Scientist: The target is a bacterial tail assembly chaperone: MYIHLDTKEYPVTEVDIRERHPNTMFGMPFIPTEHYVPVEPSETPTYDAHTQKPIEIEPIEIEGVWRQQWAVVPLTAEELAELQRQREAEAAALVPKSCTRRQGRLALLAYGLLDDAESAIVAITDAAAKREAQIEYEADTWERSNPFLASLWTQLGGTPQSLDEAFALAVTL

The starting minibinder is: SHSTLVDLARALVRLVVEQGFDAAFAHFALMKRLAKSKDPQERKELEELIAEAEKAMVKQAKEKAQ

Here is the predicted structure of the unmutated complex.
């Protein structure tokens, strides 16, 4: 990165300088015109990535050497919301799409909900609805997208997030 | 395998601690299991797991309050 000594424009890249001087032949190594000087890089400061970000501020000249400068500033409310959305998206991408019936029943057992789940199916009074619930519950593969499983989990006090977690547990069993 | 219920409880708590799964939901599940348990060794192991889940609940509550 370079600074333009006359204008104080910063940053200026080698590509920028070549584009501004298309008729100039630059050697190897690249040596810019006298108008541009290199800015020495500096270490990014320590900061709390949950609440803060580093920003680059105006470089300073000390003893003929220009140095990159940093400041640490709070994240804005919009940036905090975006970090939360990114974490949620990463967690969603890790959710398994399915498990076996055995794995699903073991996960229900781990949550202490296996007997409650099976009792809820037995308690269905509409014969057609009960038969459909039994078919879905007895399927060899349980799909995360199955609306019966989502409805049963909600009835048991769960949420969409805890169902994701239950599937993530189930595939380890 | 032997102690299947305790092994399942350990697997759940591991995911709470390592991946930030809902500690309150896990704690509720452990408390229900402890209430039904009559075996002294199982009860001791469940109490240890409950203590881990409680620590995770405090950590998760602090993160929400930031």

Colleague: Every structure and binding effect we discuss is a computed prediction, not a measurement.

Scientist: Binder Phe21, in a loop, rests against the target's Glu165 and Ala168. What does F21R do?

Colleague: It is predicted to impair binding severely, and the binder cannot be placed reliably. A flexible, charged arginine probably cannot replace the ring's packing, even with a glutamate nearby.

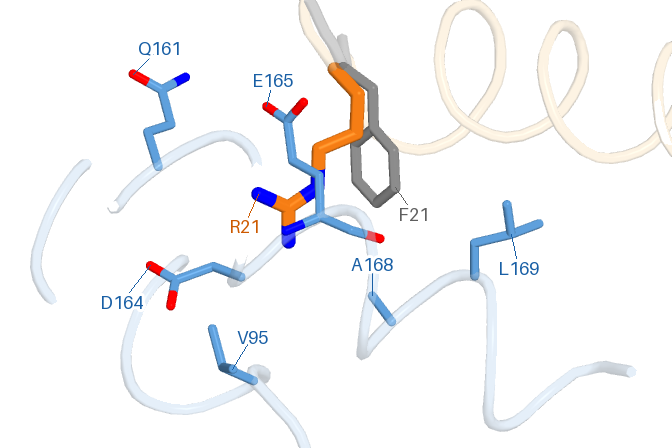
F21R overlaid on the earlier pose, with the old side chain gray, the new one orange, and target residues including Glu165 and Ala168 blue. Dashes in these pictures mark polar contacts in a single prediction; the text goes by what most predictions agree on, which may be fewer bonds.

Scientist: Ala11, in the binder's first helix, grazes target Leu169 and Leu173. What about A11V?

Colleague: The mutation is predicted to impair binding. Valine brushes only Leu169, and binder Leu12 loses its contact with that residue. The branched side chain may disturb its neighbor's fit.

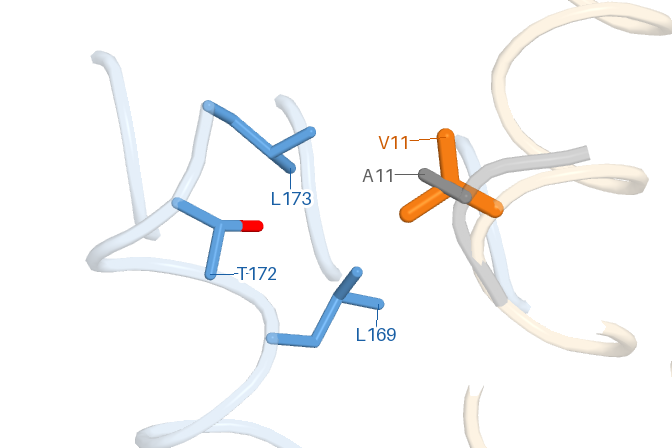
A11V beside target Leu169, Thr172 and Leu173.

Scientist: On the same helix, Leu8 nestles among target Leu106, Leu109, Ala110 and Leu173. How does L8M fare?

Colleague: Predicted binding is greatly impaired. Methionine keeps only Leu106 and Ala110, and binder Leu12 again loses target Leu169. In this baseline, it seems to fill the hydrophobic patch less well.

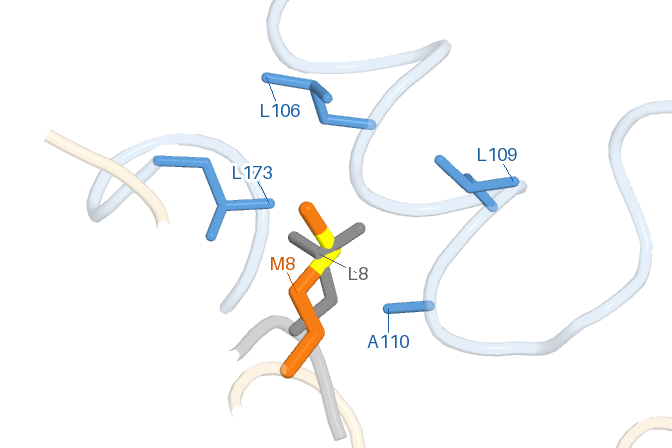
L8M among target Leu106, Leu109, Ala110 and Leu173.

Scientist: Suppose L8M comes with L15H and F21M. Besides the Leu8 and Phe21 sites, that alters the first helix where Leu15 meets target Leu169.

Colleague: Together they are predicted to impair binding sharply, with no dependable placement. Several nonpolar contacts may suffer at once, but the mutations' shares cannot be separated.

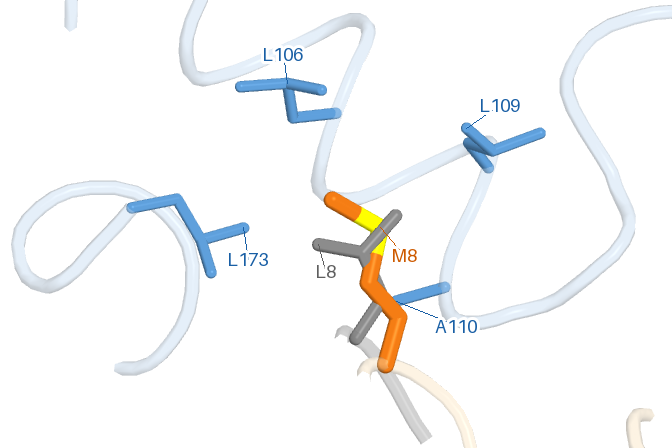
L8M from the combined variant, with target Leu106, Leu109, Ala110 and Leu173.

Scientist: And L8F, putting a ring into Leu8's hydrophobic patch?

Colleague: That is expected to impair binding heavily. No trustworthy arrangement emerges, perhaps because phenylalanine is too bulky and rigid for the space.

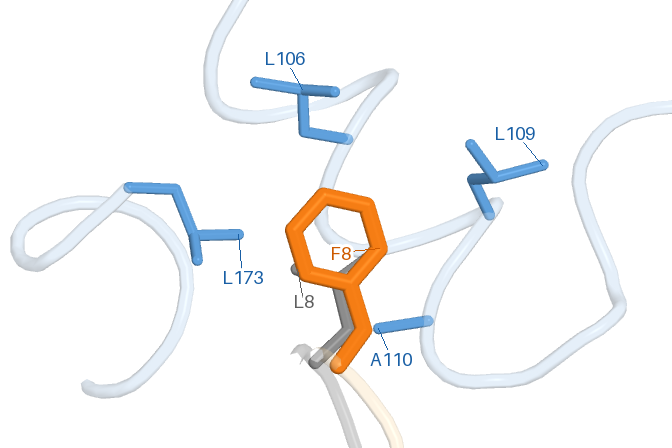
L8F with target Leu106, Leu109, Ala110 and Leu173.

Scientist: What about L8I, the same size as leucine, at that patch?

Colleague: It impairs predicted binding. Isoleucine reaches the same target residues, so the contacts don't explain the loss. Branching nearer the backbone may suit the helix less well.

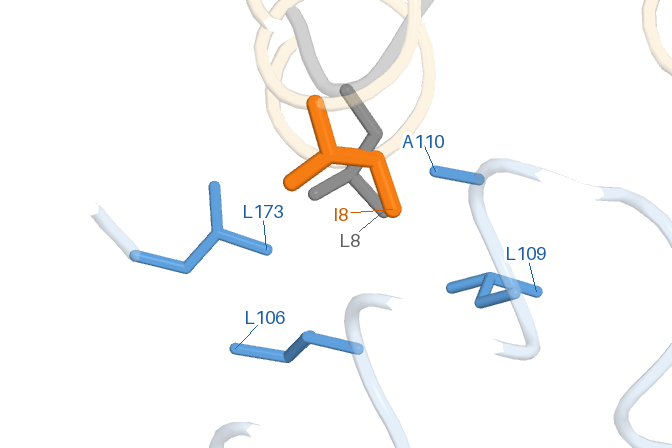
L8I facing target Leu106, Leu109, Ala110 and Leu173.

Scientist: Binder Leu15 lies against target Leu169. What happens with L15K?

Colleague: Binding is predicted to improve, and this becomes the baseline. Lysine still leans on Leu169, probably through its hydrocarbon stem, leaving its charge free to face water. No new contact accounts for the gain.

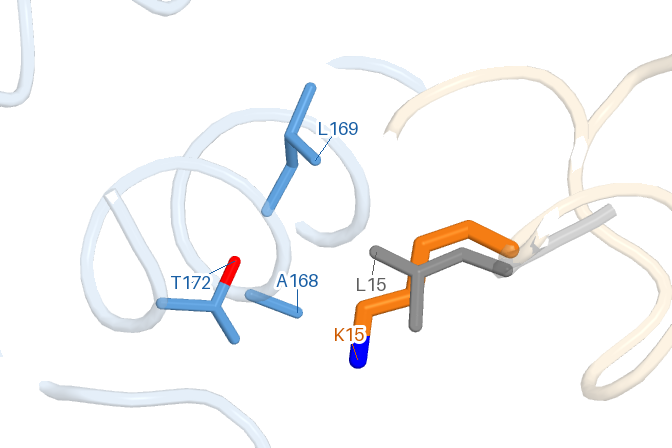
L15K near target Ala168, Leu169 and Thr172.

Scientist: This step combines G20Y, D22A and F25I. In the binder's loop, Gly20 skims target Glu165 and Asp22 makes a backbone hydrogen bond to it. Phe25, in the second helix, sits against target Tyr111, Trp153, Gly157, Gly158 and Ser162.

Colleague: The combination is predicted to impair binding greatly, leaving the binder's position uncertain. Losing the broad aromatic contact is a plausible cause, though the loop mutations could matter too.

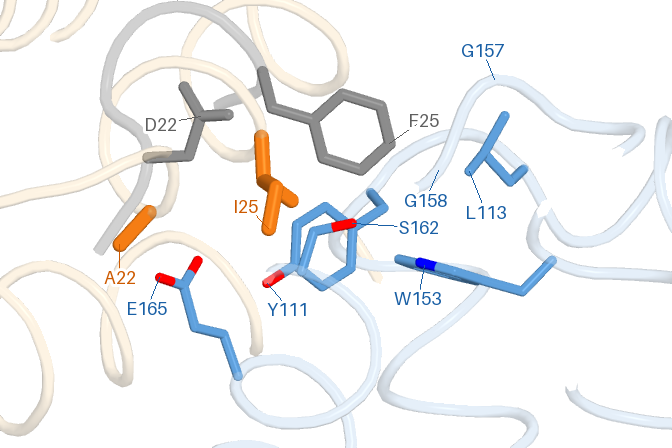
F25I and D22A overlaid on the earlier pose, near target Tyr111, Trp153 and Glu165.

Scientist: What of F21A, F25V and A29L? Both interface rings shrink, while second-helix Ala29, which touches target Tyr111, grows.

Colleague: Modelled binding is severely impaired, and no convincing complex forms. The smaller side chains may leave gaps while leucine crowds Tyr111, but this step isolates neither effect.

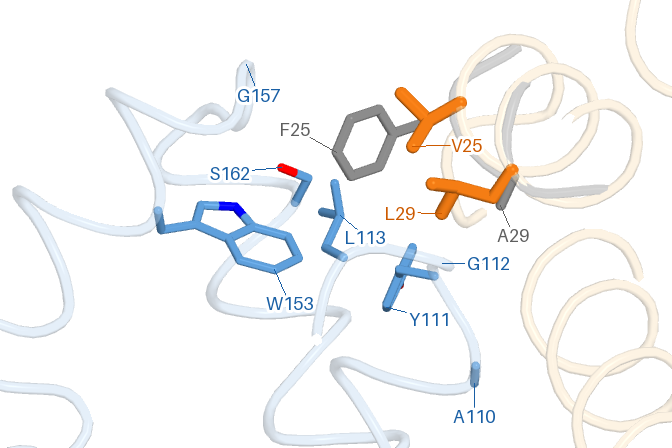
F25V and A29L overlaid on the earlier pose, near target Tyr111, Leu113 and Trp153.

Scientist: Arg33, on the binder's second helix, only just reaches target Leu109. What does R33N do?

Colleague: It is predicted to improve binding and joins L15K in the baseline. Asparagine hydrogen-bonds to the backbone of target Leu109 and Ala110, and binder Lys36 gains a bond to the backbone of target Gly112. The short amide seems to fit this exposed backbone better than a long arginine.

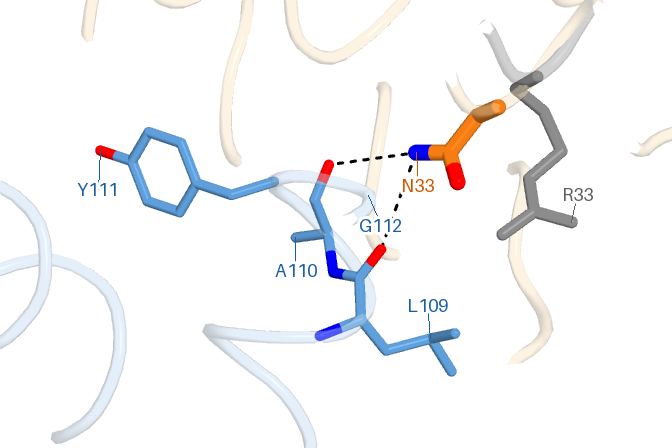
R33N beside target Leu109, Ala110, Tyr111 and Gly112.

Scientist: Binder Leu8 still touches target Leu106, Leu109, Ala110 and Leu173. How does L8M fare on this baseline?

Colleague: Predicted binding is essentially unchanged, so leucine stays. Methionine now retains Leu173, though not Leu109. Binder Leu12 picks up target Ala110, and binder Lys32 bonds to the backbone of target Gly112. These contacts may compensate, suggesting that a mutation's cost depends on the surrounding sequence.

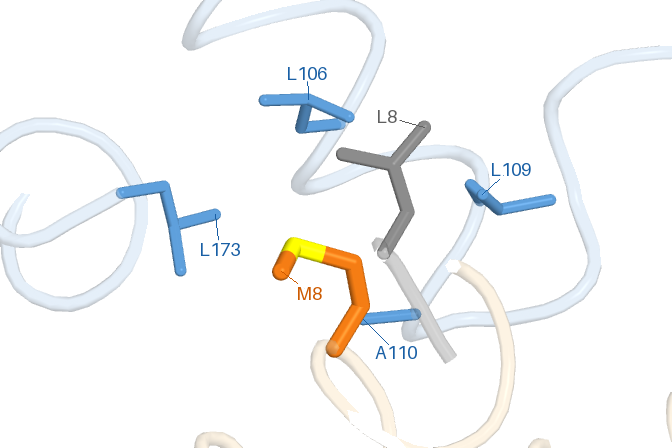
L8M amid target Leu106, Leu109, Ala110 and Leu173.

Scientist: Now take F28K, A29G and E52I. Binder Ala29 contacts target Tyr111, while Phe28 beside it and Glu52 in the third helix have no lasting target contact.

Colleague: The set is predicted to improve binding, and all three enter the baseline. Gly29 lightly meets target Ala110, Tyr111 and Gly112, while Lys28 and Ile52 stay off the interface. Binder Lys36 trades its Gly112 bond for a salt bridge with target Asp115. Glycine may let the helix settle closer, but no single mutation can take the credit.

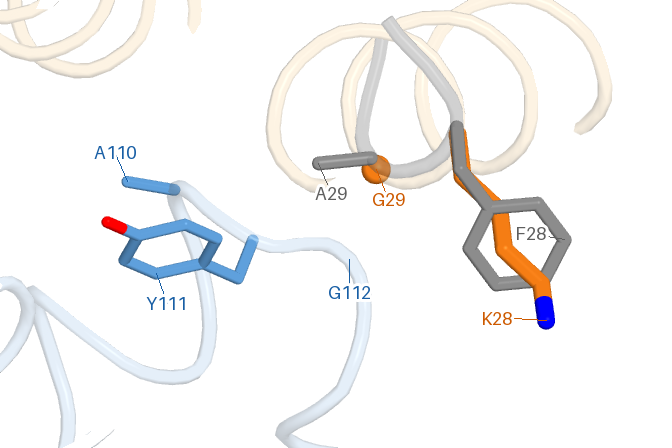
A29G and F28K with target Ala110, Tyr111 and Gly112.

Scientist: Back at binder Ala11, on the fringe of target Leu169 and Leu173, what about A11R?

Colleague: Expected binding stays about level, and the baseline stands. Arginine hydrogen-bonds to the backbone of target Thr172, but binder Lys15 loses target Leu169, so the effects may cancel.

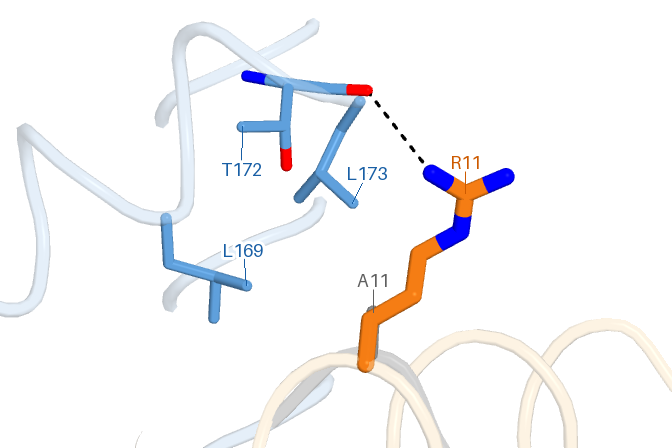
A11R near target Leu169, Thr172 and Leu173.

Scientist: Lys32, in the binder's second helix, rests on target Gly112 and forms a salt bridge with target Asp116. What follows from K32L?

Colleague: There is little predicted change in binding, and it isn't kept. Leucine holds Gly112 without the salt bridge, which may be worth little because water competes for both charges.

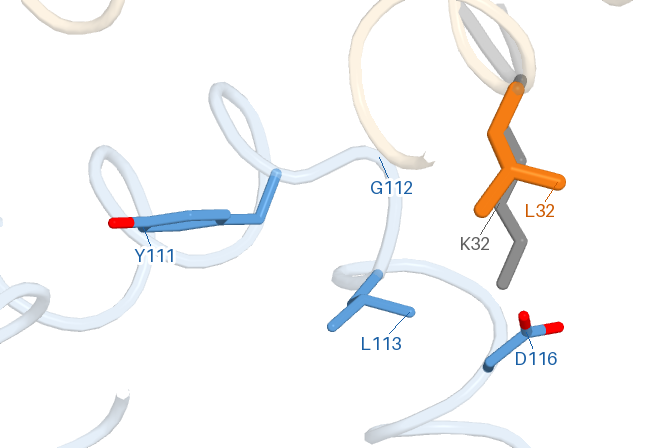
K32L beside target Tyr111, Gly112, Leu113 and Asp116.

Scientist: And K32S, putting a small polar group where lysine makes those contacts?

Colleague: Again binding is predicted to hold steady, and lysine remains. Serine scarcely reaches target Gly112, suggesting that neither bulk nor charge is essential here.

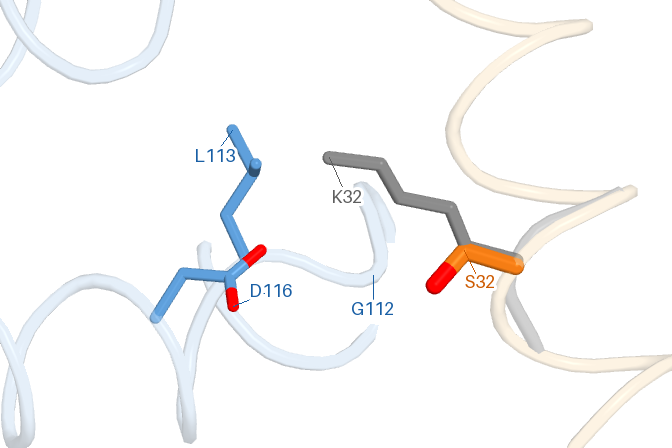
K32S beside target Gly112, Leu113 and Asp116.

Scientist: What does A11P do to binder Ala11's glancing contact with target Leu169 and Leu173?

Colleague: It is predicted to impair binding drastically. Proline makes no stable contact, and the binder shifts. Its Leu8 loses target Ala110 and Leu173, its Leu12 moves from target Tyr111 to Leu106 and Leu109, and its Ala9 meets Leu109. Lacking a backbone amide hydrogen, proline probably distorts the helix.

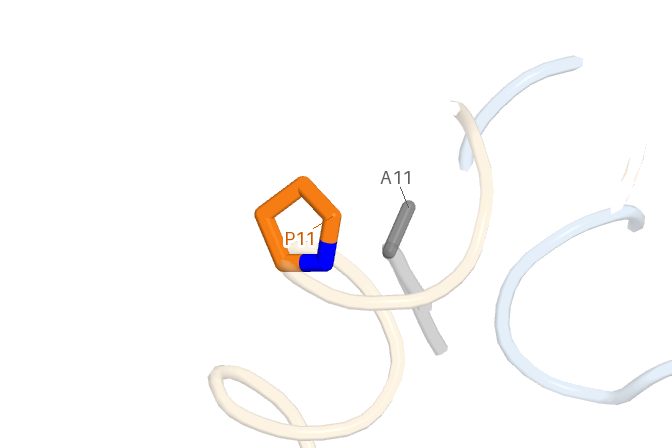
A11P, with the old binder overlaid on the new pose.

Scientist: Consider L5W, F21N and G29M. First-helix Leu5 touches target Leu109, binder Phe21 lies on target Glu165, and binder Gly29 skims target Ala110 through Gly112.

Colleague: Computed binding is strongly impaired. Trp5 and Asn21 keep those partners, and Met29 presses on target Tyr111 and Leu113. However, binder Asn33 loses its bonds to the target backbone, and binder Lys32 leaves Gly112. Methionine may wedge the helix away, though the other mutations could contribute.

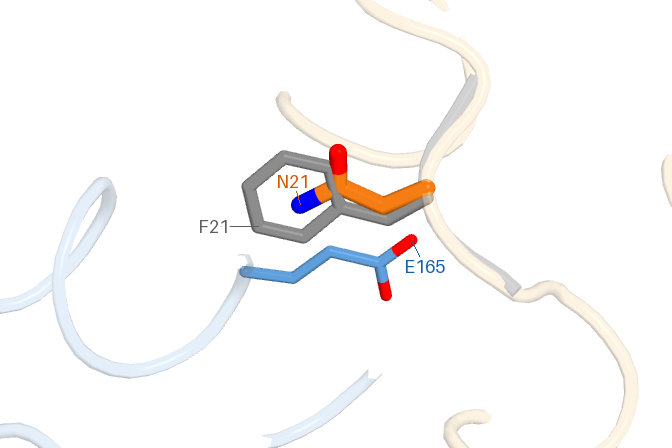
F21N near target Glu165, with the old binder overlaid on the new pose.

Scientist: How about F21Y, F25V and N33Y? The binder's Phe21 meets target Glu165, its Phe25 covers the patch around target Tyr111 and Trp153, and its Asn33 bonds to target Leu109 and Ala110.

Colleague: These are predicted to impair binding severely, with no reliable docking. Valine may underfill the patch, and Tyr33 probably cannot reproduce the short amide's bonds, but the causes are entangled.

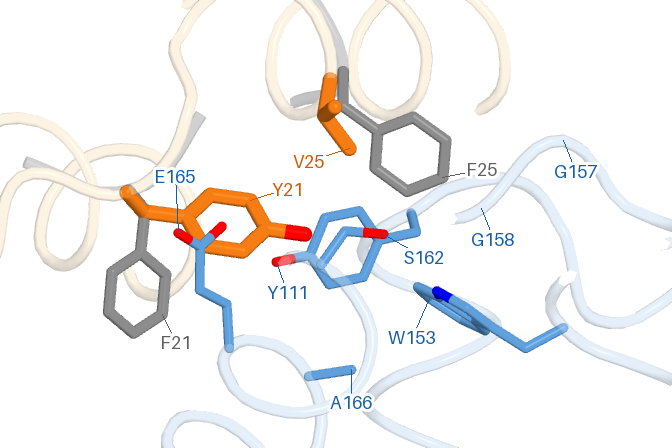
F25V and F21Y overlaid on the earlier pose, near target Tyr111, Trp153 and Glu165.

Scientist: Ala35, on the binder's second helix, makes no persistent target contact. What about A35E?

Colleague: Predicted binding hardly moves, so alanine stays. Glutamate also remains clear of the target, presumably facing solvent.

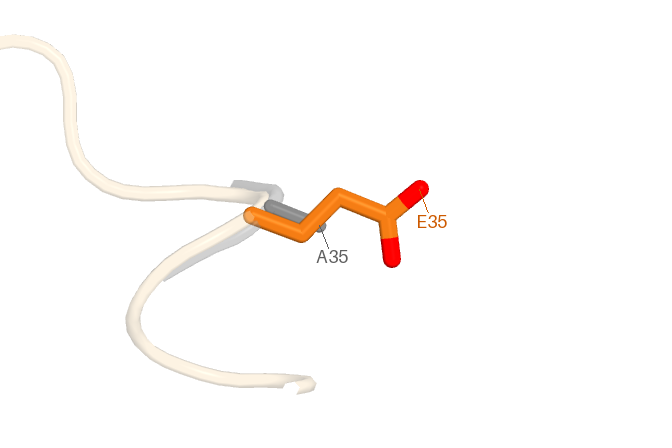
A35E on the binder.

Scientist: Which design is best overall?

Colleague: The one carrying L15K, F28K, A29G, R33N and E52I. Its interface is confidently modelled, and its predicted binding is greatly improved over the start.

Its sequence is: SHSTLVDLARALVRKVVEQGFDAAFAHKGLMKNLAKSKDPQERKELEELIAIAEKAMVKQAKEKAQ

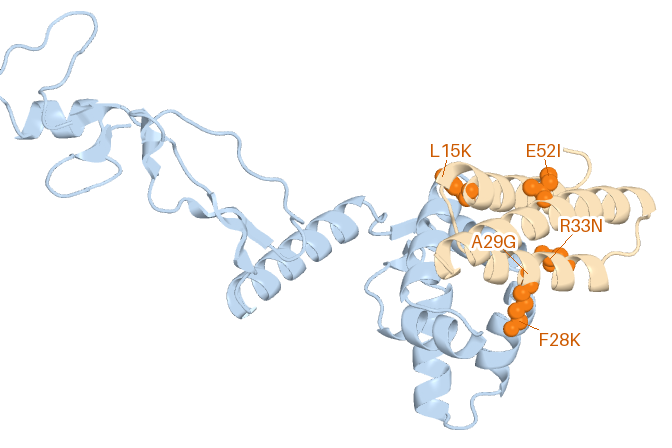
The final complex, with the target pale blue, the binder pale orange, and side chains that differ from the start as orange spheres.

Scientist: So what does this target want from a binder?

Colleague: The predictions favor a first helix that lays leucines 5, 8 and 12 on the target's hydrophobic surface around Leu109, Tyr111 and Leu169, with lysine at 15. Nothing tried at position 8 beats leucine. They also favor keeping binder Phe21 against target Glu165 and binder Phe25 against target Tyr111 and Trp153, although Phe25 changes only alongside other mutations.

Further along the second helix, they favor asparagine at 33 to bond with the target backbone and, judging from combined mutations, a tiny residue at 29. Binder Lys36 pairs with target Asp115, while positions 32 and 35 tolerate the substitutions tried. The predictions argue against proline or valine at 11, phenylalanine or isoleucine at 8, arginine at 21 and, more tentatively, shrinking position 25 or enlarging position 29.